# Design review: a nanobody against cytidine deaminase

The starting design is a nanobody (VHH) modelled against a cytidine deaminase from Alphaproteobacteria. All structures and binding changes here come from computation, with no laboratory measurement.

Target sequence: MNTPPKSPEEMLITAAQAAKEHSYSPYSNFPVGAAVLLEDGQVFTGTNIENASYGLTCCAERVALFSARTASAAKVAGLAISIGRAGVDLPKESLVPCGACRQVMSEFLAPETPVYVEGNRTFTMGELLPHSFKLTR

Starting nanobody: EVQLLESGGGLVQPGGSLRLSCAASGRTSRFLSMAWFRQAPGKERELVSEIKRNGSTKYADSVKGRFTISRDNSKNTLYLQMNSLKPEDTAVYYCNALGLVRNRLEYYWGQGTLVTVSS

Backbone model:
Amino acid sequence: MNTPPKSPEEMLITAAQAAKEHSYSPYSNFPVGAAVLLEDGQVFTGTNIENASYGLTCCAERVALFSARTASAAKVAGLAISIGRAGVDLPKESLVPCGACRQVMSEFLAPETPVYVEGNRTFTMGELLPHSFKLTR
Amino acid sequence: EVQLLESGGGLVQPGGSLRLSCAASGRTSRFLSMAWFRQAPGKERELVSEIKRNGSTKYADSVKGRFTISRDNSKNTLYLQMNSLKPEDTAVYYCNALGLVRNRLEYYWGQGTLVTVSS
């Protein structure tokens, strides 16, 4: 009786939703939660952590990815994002990662890696940032 | 160790009511959602209702308007109020929780409680 009742997408979005409760967003009142699934089966969460100096604000995706990378070198299998307050409908244009976060995401996500955004369709990393900035090693 | 224990099942006549309880113990602060599932003989297990940490709820179409899920965080107990019961509601009802523990998403299941709706 161990068959999961939710799809991997639904499970990961549920984790992002729960993480959002811990958002530190006193300046915008715009909470965001994120959950990263690694190929070793581990899941790491993050929330946006605002700073009075807005350039120092960390998005939820970045917090989750940095926690995951600190703990494991495993590849990212998927990333889920939950944006905004419960019960507030946002336009689809607002239900995507911001541009800076897409660059951070592209460092760790392969182009085919799914990005699940609550209330929107599933994207791939490559769709979100087709020509990411890269440095040759 | 997380444990879920259902109670409140029994025999009831059509049109009657029952209230199921699920007492949770262990690392319950890690639950992301809780739910009731049911399995009638010869059928697949199906979602009846779900409640997430933020309080949002979801119901199977077959039980909307008749069943109400709720949670008492002070007692770590999940409830299912079942009204206007029908013979089709006869099933074993299972408590379920989704948790994030030690960086892994895990499901927890109770042993089930039988509900029989019959004349």

Numbering is sequential along each chain, not by an antibody scheme. The binder's CDR3 lays L98, L100, L105 and Y107 across a patch formed by target P5, K6, M11, T14 and V43, while its N103 pairs backbones with V43. In CDR2, E50 and R53 form salt bridges with target K6 and E21. CDR1's L32 rests on the target's helix, and framework F37 and W109 meet target P5.

Each candidate changes the binder and is compared with the parent, the best design so far.

## 1. L98N

L98N, in CDR3, is predicted to destabilize the complex. Leucine sits against target K6, M11 and T14, whereas asparagine holds no steady contact and the binder shifts. A small polar amide probably suits this largely nonpolar surface poorly.

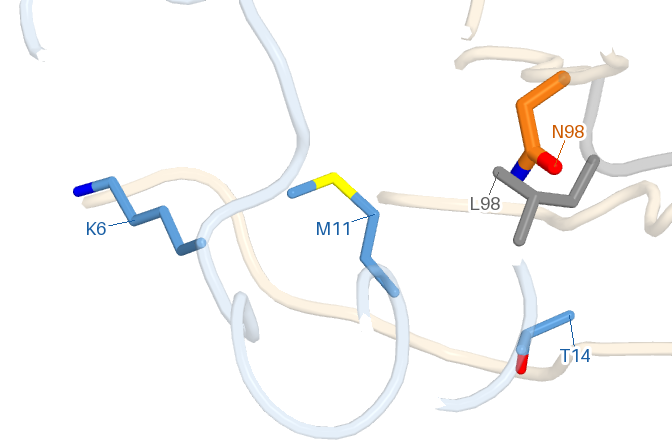
L98N near target K6, M11 and T14, with the old side chain gray, the new one orange and target residues blue. Throughout, dashed lines are the polar contacts of just the one model drawn; a bond that most other predictions lack is treated as absent in the text.

## 2. L98F

With L98F, predicted binding is stronger. Phenylalanine meets the same target residues, K6, M11 and T14, and its broad ring plausibly covers them more fully. Binder K58 also gains a salt bridge to target E10, although binder E50 now lies near that like charge. This candidate becomes the parent.

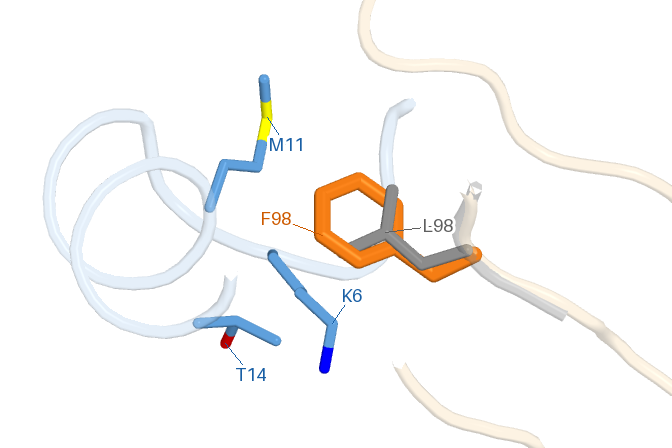
L98F beside target K6, M11 and T14.

## 3. T57I and G99A

Together, T57I in CDR2 and G99A in CDR3 are predicted to stabilize the complex. Neither position steadily touches the target before or after, so contacts do not explain the gain. Alanine might stiffen the loop, but the effects cannot be separated. Both changes carry forward.

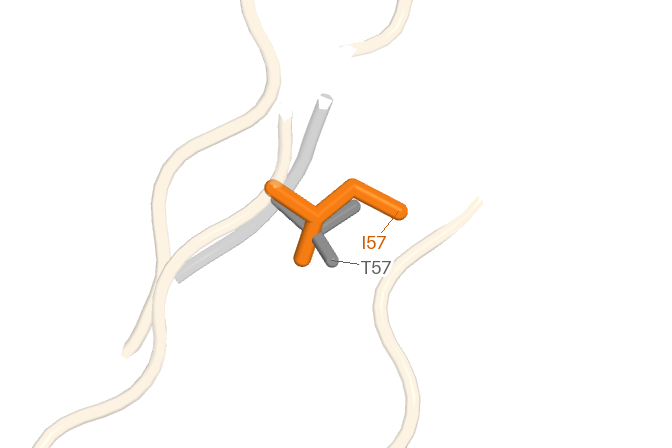
T57I, with no target residue close enough to draw.

## 4. L32F and E50K

Combining L32F in CDR1 with E50K in CDR2 makes predicted binding much weaker. The ring extends position 32's contact from target A15 to T14 and A18 as well. Lysine at 50 pairs with target E10, but trades the salt bridge with target K6 for a nearby like charge, and binder K58 loses its own bridge to E10. Charge reversal is a plausible cause, though neither change is tested alone.

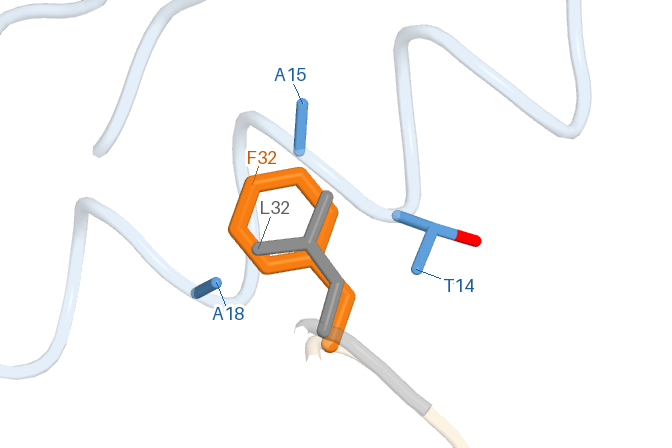
L32F with target T14, A15 and A18.

## 5. N96S

N96S leaves predicted binding about the same. Neither side chain makes steady target contact at this CDR3 position, and binder Y107 loses its contact with target M11 at no evident cost. The parent stays.

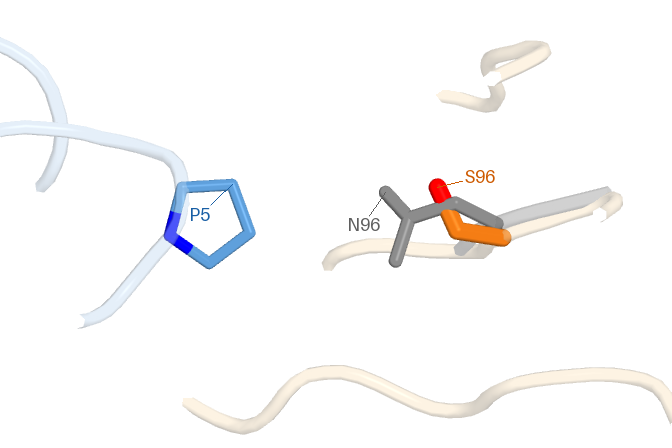
N96S near target P5.

## 6. E50P

E50P is predicted to destabilize the complex. Proline makes no steady contact where glutamate paired with target K6, and binder K58's bridge to target E10 also goes. The lost charge pairing probably matters, though proline could also strain the binder's backbone.

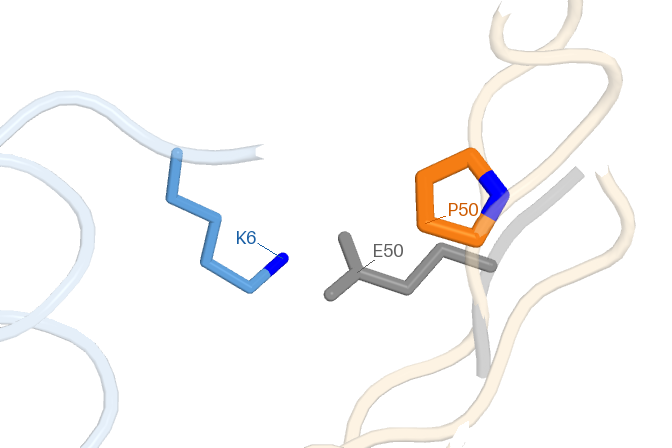
E50P beside target K6.

## 7. N103V and Y107L

Predicted binding is far weaker with the CDR3 pair N103V and Y107L, and the model finds no reliable placement for the binder. In the parent, N103 touches target Q42 and F44 and pairs backbones with V43. Binder Y107 covers target P5, K6 and M11 and hydrogen-bonds to the K6 backbone. Leucine lacks that hydroxyl and valine may disturb the loop's turn, so either could be responsible.

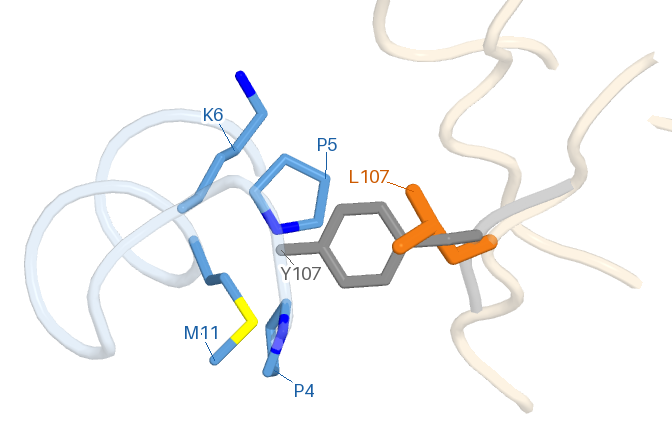
Y107L laid onto the parent's pose, with target P4, P5, K6 and M11.

## 8. L100T

L100T is predicted to destabilize the complex severely, leaving its arrangement uncertain. The parent's leucine reaches from CDR3 to V43 on a target strand. Threonine is shorter, more polar and branched near the backbone, so it probably cannot preserve that hydrophobic fit.

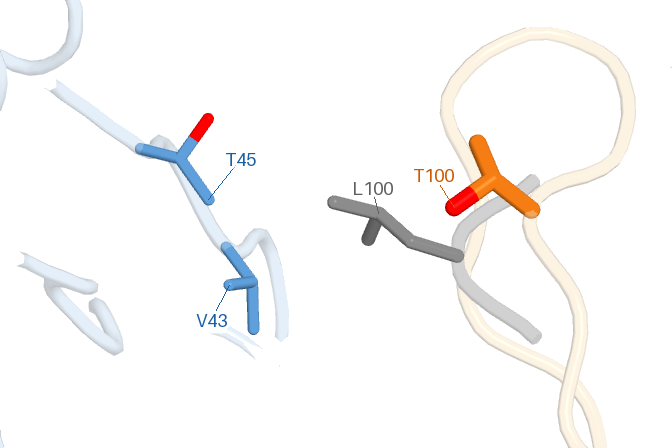
L100T laid onto the parent's pose, with target V43 and T45.

## 9. L32F and F98M

L32F with F98M gives much weaker predicted binding. The binder moves: position 32 leaves target A15 for L37, E39 and A77, while position 98 keeps target M11 but exchanges K6 and T14 for P8 and L37. Binder L100 also loses target V43. A bulkier residue at 32, a flexible chain replacing the ring at 98, or both may unsettle the fit.

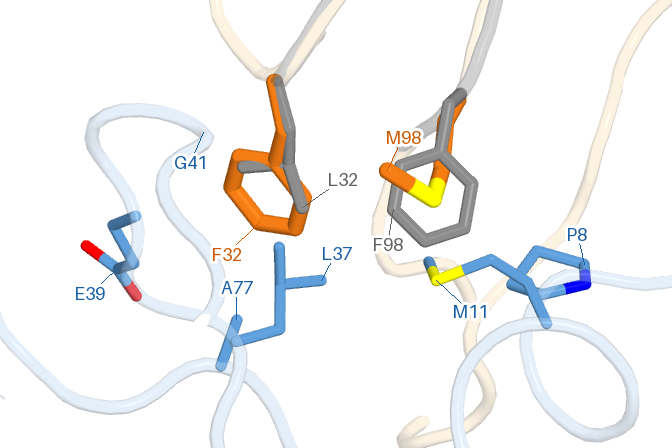
L32F and F98M, with the old binder laid onto the new pose, near target P8, M11, L37, E39, G41 and A77.

## 10. R53H and Y107A

The pair R53H and Y107A is predicted to destabilize the complex greatly. Histidine in CDR2 keeps a hydrogen bond to target E21 in place of the salt bridge. Alanine gives up all of tyrosine's contacts with target P5, K6 and M11, and binder F98 loses K6 too. Removing the ring looks like the larger loss, although this candidate does not isolate it.

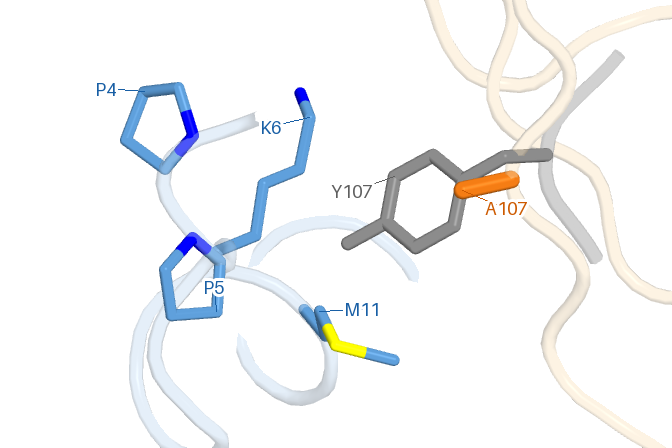
Y107A with target P4, P5, K6 and M11.

## 11. L32I and S33E

Predicted binding is essentially unchanged by L32I and S33E in CDR1. Isoleucine keeps target A15 and adds A18, and glutamate turns a glancing contact with target K6 into a salt bridge. Binder K58 meanwhile loses its bridge to target E10, which may offset these additions. Neither change is kept.

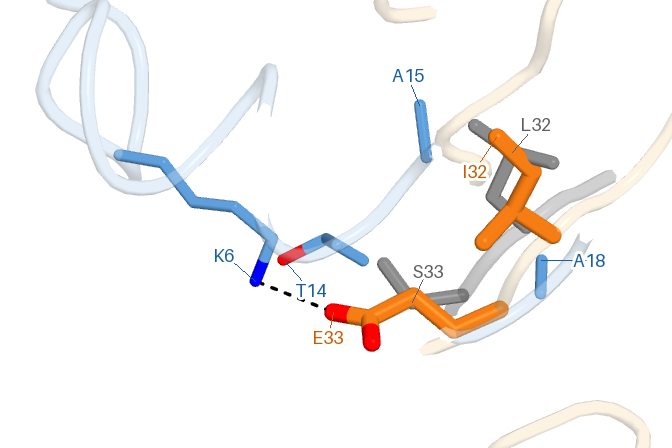
L32I and S33E with target K6, T14, A15 and A18.

## 12. Y107E

Y107E makes predicted binding far weaker. Despite its complementary charge, glutamate only grazes target K6. Tyrosine's contacts with target P5 and M11 and its hydrogen bond to the K6 backbone vanish, and binder F37 loses P5. This single change suggests that the site needs a broad ring more than a negative charge, consistent with the earlier candidates carrying leucine or alanine here.

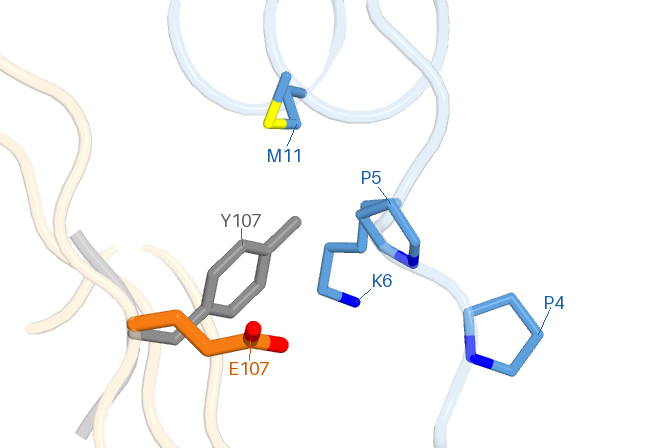
Y107E with target P4, P5, K6 and M11.

## 13. R53F

R53F has little effect on the predicted stability of the complex. The salt bridge to target E21 gives way to a ring lying against target Q17, A18 and E21. Either the new packing compensates or this bridge contributes little. The parent is retained.

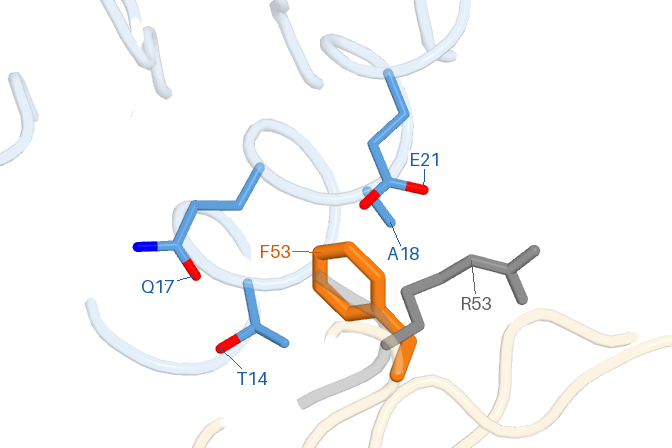
R53F with target T14, Q17, A18 and E21.

## 14. R53S and L105P

R53S and L105P together are predicted to stabilize the complex. Serine drops the salt bridge and only brushes target A18 and E21, while proline in CDR3 keeps target M11 but releases V43. Binder L32 gains target A18, and binder K52 gains packing and a hydrogen bond with target T14.

The gain comes even though binder Y107 loses its hydrogen bond and its contact with target M11, and binder K58 loses target E10. A smaller residue at 53 may let the helix sit closer, and proline may steady CDR3, but neither is isolated. Both pass into the new parent.

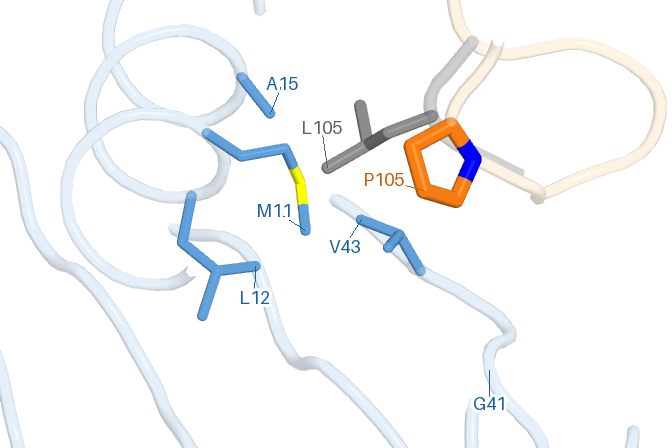
L105P with target M11, L12, A15, G41 and V43.

## 15. K58G and R102N

With K58G in CDR2 and R102N in CDR3, predicted binding stays about level. Neither position has steady target contact in this parent or the candidate, which may explain the tolerance. Binder K52 loses its hydrogen bond to target T14, and the changes are not adopted.

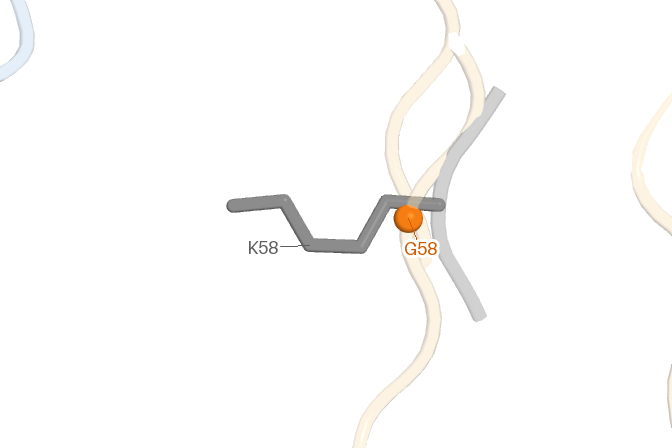
K58G, with no target residue near enough to draw.

## 16. F98V and L100D

F98V plus L100D is predicted to destabilize the complex sharply, and no dependable binding geometry emerges. Valine shrinks the side chain covering target K6, M11 and T14, while aspartate puts a charge where leucine met target V43. Both plausibly erode the hydrophobic center, in line with L98N and L100T.

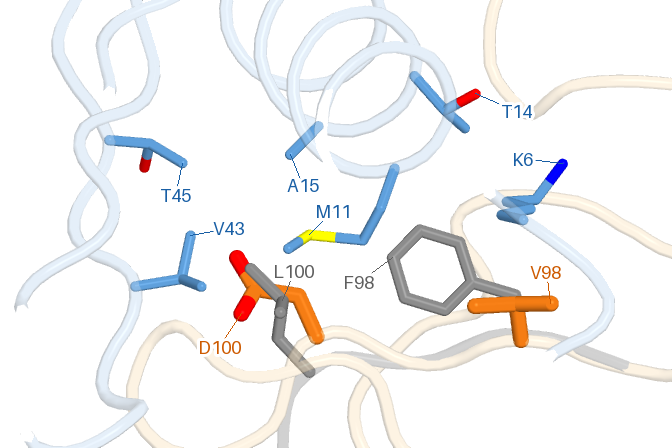
F98V and L100D laid onto the parent's pose, with target K6, M11, T14, A15, V43 and T45.

## 17. N54Y and N103L

Much weaker predicted binding follows N54Y in CDR2 with N103L in CDR3. The binder shifts, and position 54 exchanges a backbone hydrogen bond to target E21 for contact with target V43. Position 103 loses both its backbone pairing with V43 and its contact with target F44. Asparagine may support the turn needed for that pairing, but either change could drive the shift.

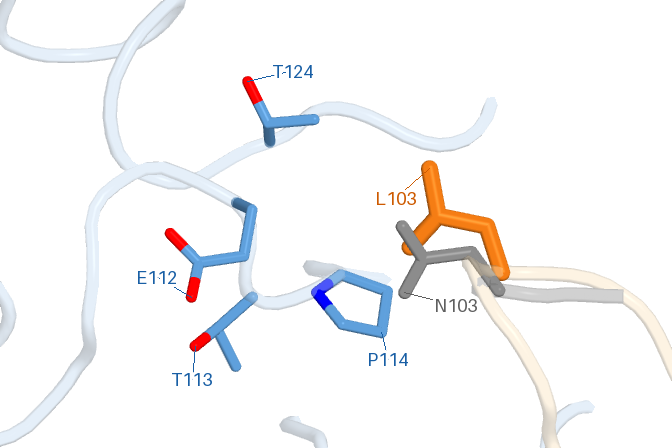
N103L, with the old binder laid onto the new pose, near target E112, T113, P114 and T124.

## The resulting design and the target's preferences

The best design is candidate 14, carrying R53S, T57I, L98F, G99A and L105P. Its predicted binding is much stronger than the starting design's, and its interface is modelled with confidence.

Final nanobody: EVQLLESGGGLVQPGGSLRLSCAASGRTSRFLSMAWFRQAPGKERELVSEIKSNGSIKYADSVKGRFTISRDNSKNTLYLQMNSLKPEDTAVYYCNAFALVRNRPEYYWGQGTLVTVSS

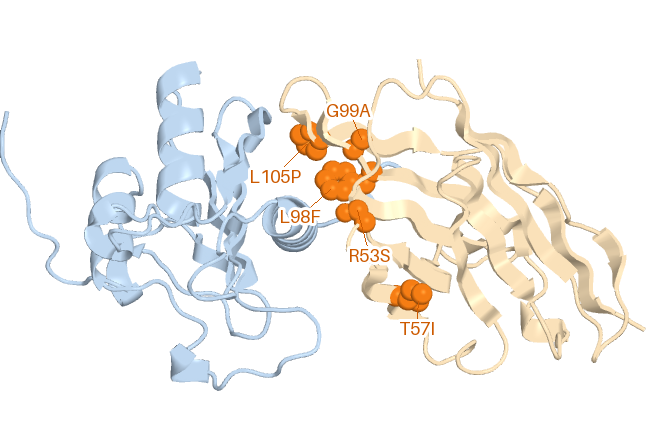
The final complex, with the target pale blue, the binder pale orange and side chains that differ from the start as orange spheres.

The predictions favor hydrophobic coverage from CDR3: phenylalanine at 98 over target K6, M11 and T14, leucine at 100 against target V43, and tyrosine at 107 over target P5 and K6. They also favor binder E50 opposite target K6. Binder N103, which pairs backbones with target V43, and an aliphatic residue at 32 against the helix look worth keeping, though the evidence comes only from combined changes.

Binder position 53 is more permissive and needs no salt bridge to target E21, while proline at 105 fits against target M11. The predictions argue against smaller or more polar replacements at 98, 100 and 107, and against removing the negative charge at 50.